# Side-chain swaps in a minibinder against an Acidobacteriota phosphatase-domain protein

The target was a tyrosine specific protein phosphatases domain-containing protein from unclassified Acidobacteriota.

Target sequence: MDCHFITRSLCIGVNPQDQSDLKELQSMGITGILSLQSEEDLRDRDPDWEKSAAETEGLTYRNVPITDYDSLDLKWKLPSCVKALRELICAGHRVYLHCTAGISRSPTVGVAYLHWCENWPLNEAVDHAHRARPGCCPLEDVIRRATRPPELDHA

Starting binder: NEEEEKQQLKILKFYKEIKKKMMKQVKKEEKRAKKVKDKKQREKMEKALEKIKEFLKESEKKKGPNIEDLRESVKKLMKLQDDLYEFLEELDE

The predicted pose of the binder on its target:
Amino acid sequence: MDCHFITRSLCIGVNPQDQSDLKELQSMGITGILSLQSEEDLRDRDPDWEKSAAETEGLTYRNVPITDYDSLDLKWKLPSCVKALRELICAGHRVYLHCTAGISRSPTVGVAYLHWCENWPLNEAVDHAHRARPGCCPLEDVIRRATRPPELDHA
Amino acid sequence: NEEEEKQQLKILKFYKEIKKKMMKQVKKEEKRAKKVKDKKQREKMEKALEKIKEFLKESEKKKGPNIEDLRESVKKLMKLQDDLYEFLEELDE
């Protein structure tokens, strides 16, 4: 699969296409999936397929949908996405965080997680994401403009 | 090299999809702007749309963009989109 670990607990990439992709994620030690795909991303396939397939393989599955190509929706959804990601990681999961192409939505959420939850300087988190996944384009201005949830201050 | 070219192609395809979506949205909002009665609001809307059109026109003239140039183009276009959407929300108020 087209995917890369950003940290030991966080892998970012493309949407899984079939059951063999989910088995590949398992073999990489993935135990949880956070999908950012929206109904529009899924209009040509069963919208429940990935959830059912992930649960069949014993993977925890969550979806927080973000409209593709829409930086305003990404800004509005970013707090919820980062909270969901933190909850999975804090529960001990190695998480696969994905959208459709793994270029913008999931890298932005991943960078926001590093910045807000792991206290990385924003520019360092962006540079790290670029090194770990060269084809990604996190939108750091969206992160600067989003409202950091105050809940993230409480361990 | 082949890996760098593959990564550039991914971002280029993503950028082209944003451009296509933004061109469609600009055409829709230009028609809406003609119906805005308040001159100050209409002129602000037309100015925001013109910035997007100028960016799209200039970006087509670039030769051989590297991956950093493509990232910058994506970020600039998404920021222009965001500014337009925020203005449209204010207009609907």

All structures and shifts in binding came from prediction, not experiment.

## Glutamine 7 to isoleucine, phenylalanine 14 to arginine, isoleucine 67 to glutamate

This candidate scored far below the starting binder, which remained the incumbent. Originally, Gln7 on binder helix 1 hydrogen-bonded to the target's Gly135 backbone, Phe14 lay against target Tyr69, Ile103 and Ser104, and Ile67 on helix 3 grazed target Pro134 and Gly135. The candidate could not be placed reliably, so its contacts offered no explanation.

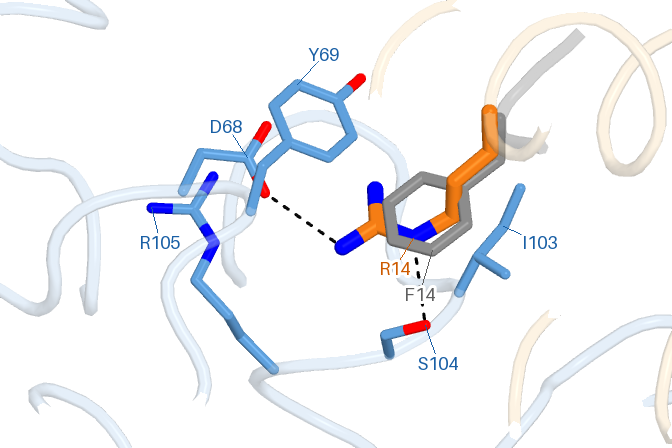
Phenylalanine 14 to arginine, with the old side chain gray, the new one orange, and target residues including Tyr69, Ile103 and Arg105 blue. The close-ups each come from a single predicted structure, whose polar contacts are dashed; the text counts only contacts that most of the models share.

## Lysine 10 to asparagine

The swap ranked far higher and gave a new incumbent. On binder helix 1, a salt bridge to target Asp2 became a hydrogen bond. Binder Glu3 and Asp82 gained hydrogen bonds to target His4 and Ser71, respectively, and binder Ile67 settled against target Pro134. The shorter, neutral side chain may have let both helices seat better.

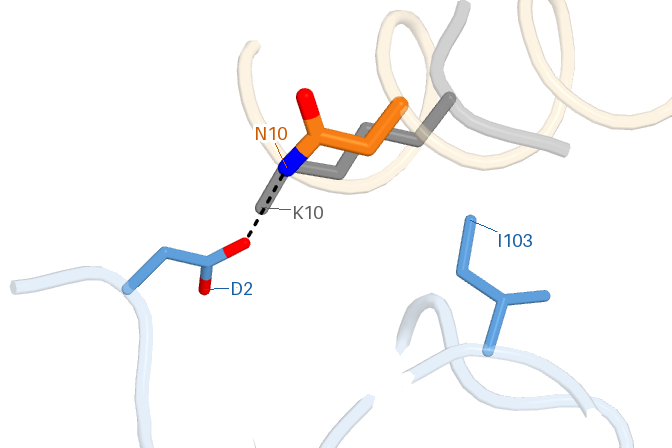
Lysine 10 to asparagine, beside target Asp2 and Ile103.

## Glutamate 3 to leucine, glutamate 17 to lysine, arginine 71 to glycine

Together, these swaps ranked far lower than the incumbent. Arg71 on binder helix 3 had rested against target His130 and Cys137 and hydrogen-bonded to the backbone of Pro134 and Cys136. Glycine, which also tends to destabilize helices, kept only a faint Cys137 contact. Binder position 3 lost its bond to target His4, while position 17 still met target Tyr69.

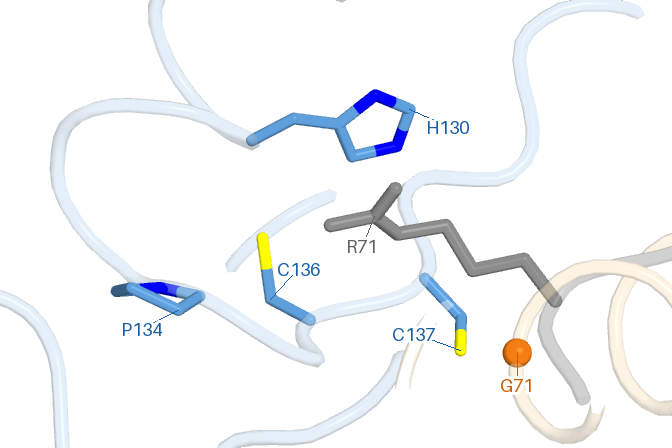
Arginine 71 to glycine, with target His130, Pro134, Cys136 and Cys137.

## Methionine 78 to tyrosine, aspartate 82 to serine

The pair scored above the incumbent and was carried forward. On binder helix 3, Tyr78 kept methionine's contacts with target Tyr69, Ser71 and Leu139, perhaps filling that space better. Binder Ser82 preserved the hydrogen bond to target Ser71 and lay against Arg145, giving up aspartate's salt bridge. Binder Gln81 gained a bond to the target's Ser71 backbone. Neither swap could be credited alone.

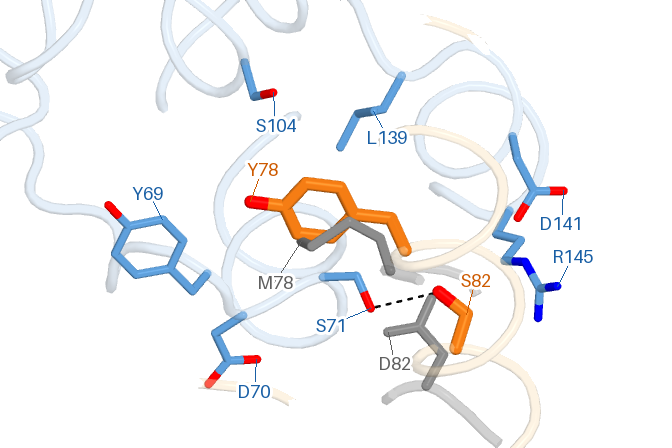
Methionine 78 to tyrosine and aspartate 82 to serine, near target Tyr69, Ser71, Leu139 and Arg145.

## Arginine 71 to leucine

Leucine ranked lower and was not kept. It touched target Gly135 and Cys137, but left His130 and could not replace arginine's hydrogen bonds to the Pro134 and Cys136 backbone. This single swap suggested that the target loop favored a hydrogen-bond donor over nonpolar contact alone.

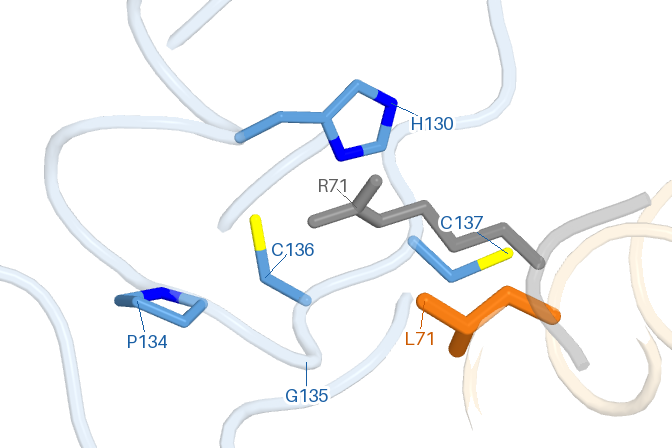
Arginine 71 to leucine, with target His130 and Pro134 through Cys137.

## Isoleucine 67 to asparagine

The candidate scored below the incumbent. Binder Ile67 had leaned on target Pro134, whereas asparagine only brushed it. A small polar amide was probably a poorer partner for the nonpolar proline ring.

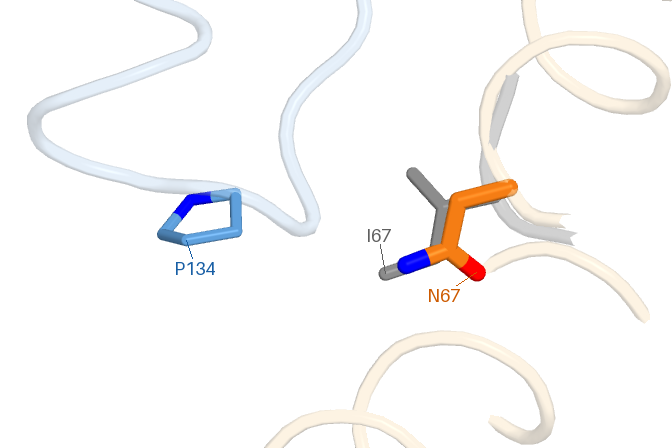
Isoleucine 67 to asparagine, beside target Pro134.

## Isoleucine 67 to phenylalanine, tyrosine 78 to phenylalanine

These swaps ranked about level with the incumbent, which stayed. Binder Phe67 still covered target Pro134, and binder Phe78 retained target Tyr69 and Leu139 while losing Ser71. Unless opposing effects cancelled, position 67 tolerated another hydrophobic shape and position 78 did not need its hydroxyl.

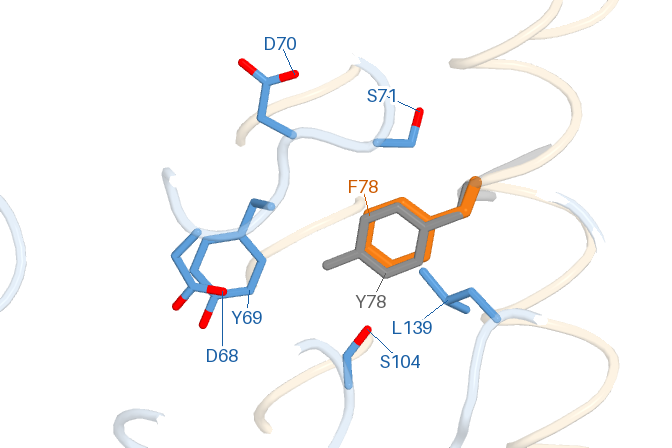
Tyrosine 78 to phenylalanine, near target Tyr69, Ser71 and Leu139.

## Lysine 6 to tyrosine, lysine 79 to glutamate, glutamine 81 to lysine

This combination ranked lower. Binder Tyr6 made fuller contact with target Asp2, and binder Glu79 removed a positive charge near target Arg145 without finding a lasting partner. Binder Lys81 kept the bond to the target's Tyr69 backbone but lost glutamine's bonds to Ser71, possibly because lysine, unlike an amide, cannot both donate and accept.

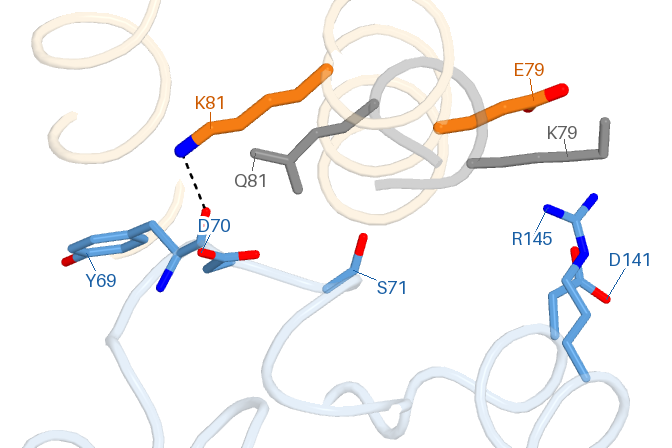
Glutamine 81 to lysine and lysine 79 to glutamate, with target Tyr69, Ser71, Asp141 and Arg145.

## Isoleucine 67 to tyrosine, glutamine 81 to leucine

The resulting design scored far below the incumbent. Binder Tyr67 maintained contact with target Pro134 and added Gly135. Binder Leu81, however, scarcely reached target Tyr69 and lost the hydrogen bonds to it and Ser71. That loss seemed the likelier cause, although it was not isolated.

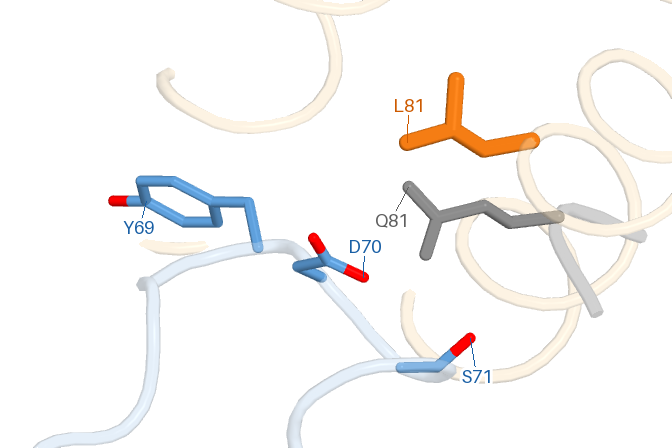
Glutamine 81 to leucine, beside target Tyr69, Asp70 and Ser71.

## Glutamine 7 to lysine, glutamate 17 to leucine, glutamate 86 to glutamine

With these swaps, the binder ranked far lower. Its Lys7 still touched target Pro134 but lacked glutamine's hydrogen bonds to Asp2 and the Gly135 backbone. Binder Gln86 reduced a salt bridge with target Arg145 to a hydrogen bond, while binder Leu17 stayed against target Tyr69. Either polar loss could have contributed.

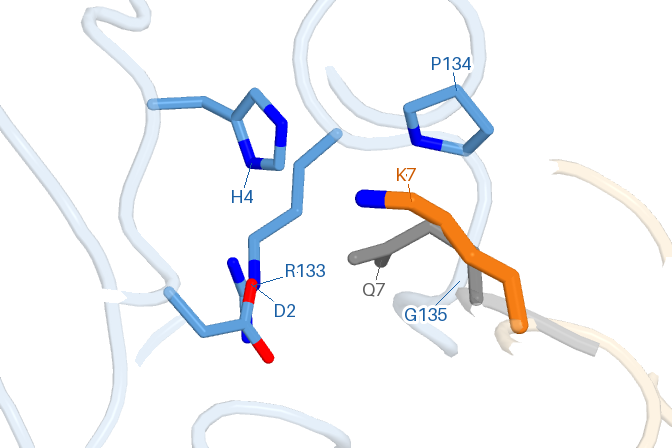
Glutamine 7 to lysine, near target Asp2, Pro134 and Gly135.

## Tyrosine 78 to arginine, glutamate 89 to valine

This pair scored below the incumbent. Binder Arg78 kept target Tyr69 and Leu139 and hydrogen-bonded to Ser71 and Ser104, but binder Gln81 lost its bond to the Ser71 backbone and binder Ser82 its bond to Ser71. Arginine may have competed with those neighbors while bringing charge to a largely nonpolar patch. Binder position 89 remained peripheral.

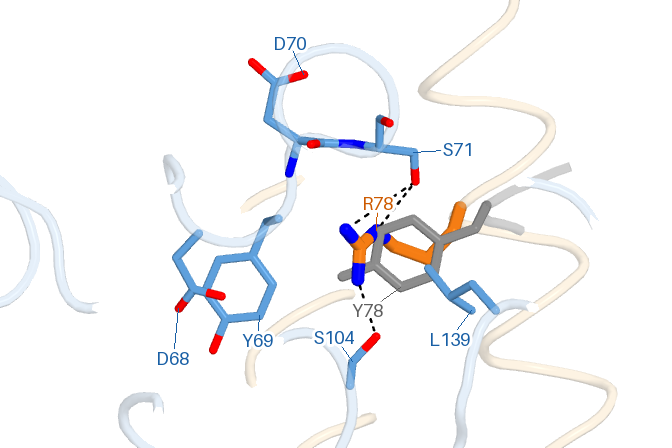
Tyrosine 78 to arginine, with target Tyr69, Ser71, Ser104 and Leu139.

## Lysine 75 to proline

The ranking was essentially unchanged, and the incumbent stood. Binder position 75 lost its salt bridge to target Glu140, kept Cys137 and gained Leu139. Proline usually strains a helix, so this tolerance was not fully explained, but the salt bridge appeared dispensable.

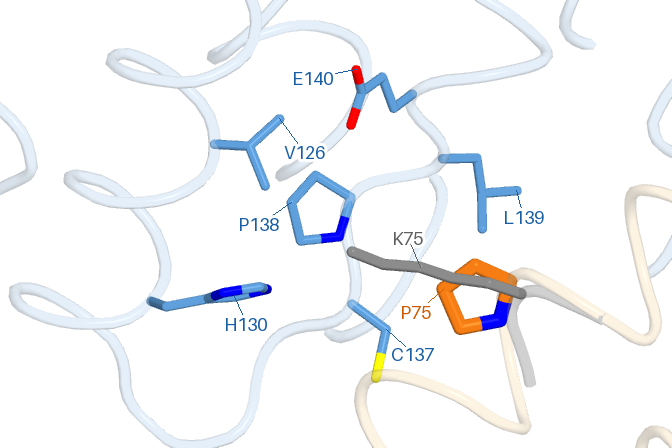
Binder lysine 75 to proline, near target Cys137, Leu139 and Glu140.

## Isoleucine 11 to serine, aspartate 83 to tryptophan

The candidate ranked far lower. On binder helix 1, Ser11 exchanged hydrophobic contact with target Ile103 for a hydrogen bond to the Gly135 backbone. On helix 3, Trp83 gave up a salt bridge to target Arg145 and made no persistent contact. The new bond apparently did not compensate.

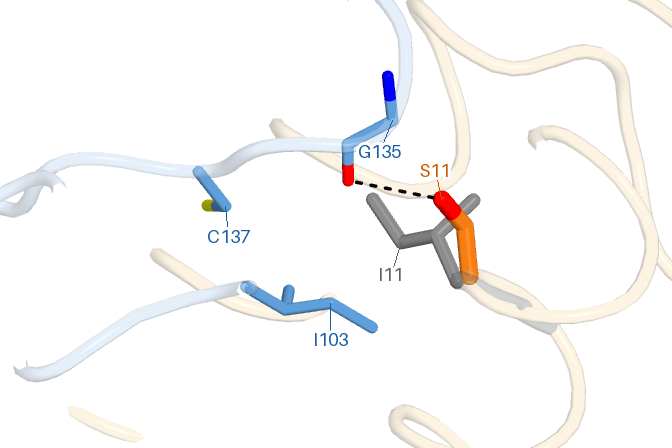
Isoleucine 11 to serine, with target Ile103, Gly135 and Cys137.

## Phenylalanine 14 to tyrosine, arginine 71 to histidine, glutamate 89 to tyrosine

This candidate scored above the incumbent and replaced it. Binder Tyr14 preserved the ring's contacts with target Tyr69, Ile103 and Ser104 and added a hydrogen bond to Ser104. Binder His71 lost target Cys137 but retained His130 and the backbone bonds to Pro134 and Cys136. Binder Tyr89 lay against target Trp76, which glutamate had only skimmed. Any of these swaps might have driven the gain.

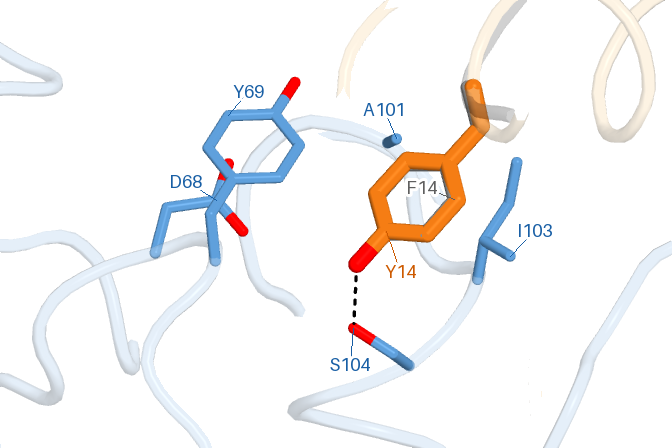
Phenylalanine 14 to tyrosine, beside target Tyr69, Ile103 and Ser104.

## Isoleucine 11 to valine, histidine 71 to asparagine, aspartate 83 to serine

These swaps ranked far lower and were dropped. Binder Asn71 touched target Cys137 but lost His130 and the backbone bonds, perhaps being too short to reach. Binder Ser83 forfeited the salt bridge to target Arg145, while binder Val11 still met target Gly135.

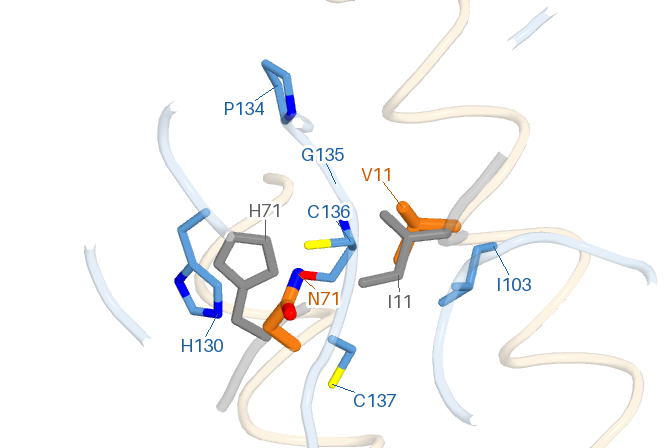
Histidine 71 to asparagine and isoleucine 11 to valine, near target Ile103, His130 and Pro134 through Cys137.

## The retained swaps and what the predictions favored

The best design ranked far higher than the start, with a confidently predicted interface. It combined lysine 10 to asparagine, phenylalanine 14 to tyrosine, arginine 71 to histidine, methionine 78 to tyrosine, aspartate 82 to serine and glutamate 89 to tyrosine.

Final binder: NEEEEKQQLNILKYYKEIKKKMMKQVKKEEKRAKKVKDKKQREKMEKALEKIKEFLKESEKKKGPNIEDLHESVKKLYKLQSDLYEFLYELDE

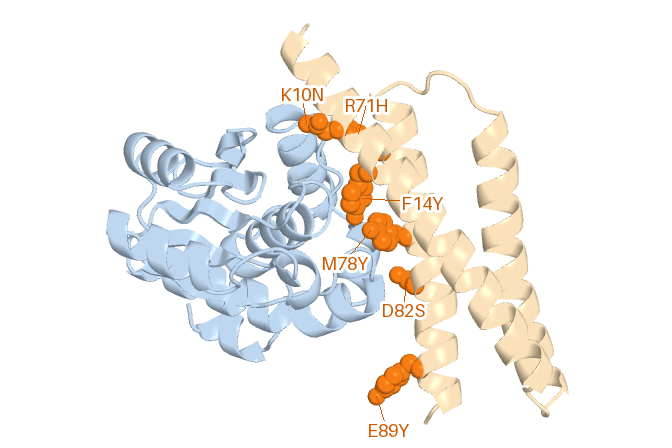
The final complex, with the target pale blue, the binder pale orange and side chains that differ from the start as orange spheres.

Single swaps gave the clearest evidence. The predictions favored asparagine over lysine at binder position 10, facing target Asp2, and a hydrophobic residue at 67, against target Pro134. At 71 they favored a donor able to reach the target's Pro134 and Cys136 backbone, as arginine and histidine did.

Combined swaps pointed, less certainly, to aromatic rings at binder positions 14 and 78 around target Tyr69, and at 89 against target Trp76. They also supported the binder's hydrogen-bonding Gln7, Gln81 and Ser82, its hydrophobic Ile11, and acids at 83 and 86 near target Arg145. The predictions disfavored asparagine at 67 and leucine at 71, along with combinations that put arginine at 14 or 78, replaced either glutamine, or removed either acid.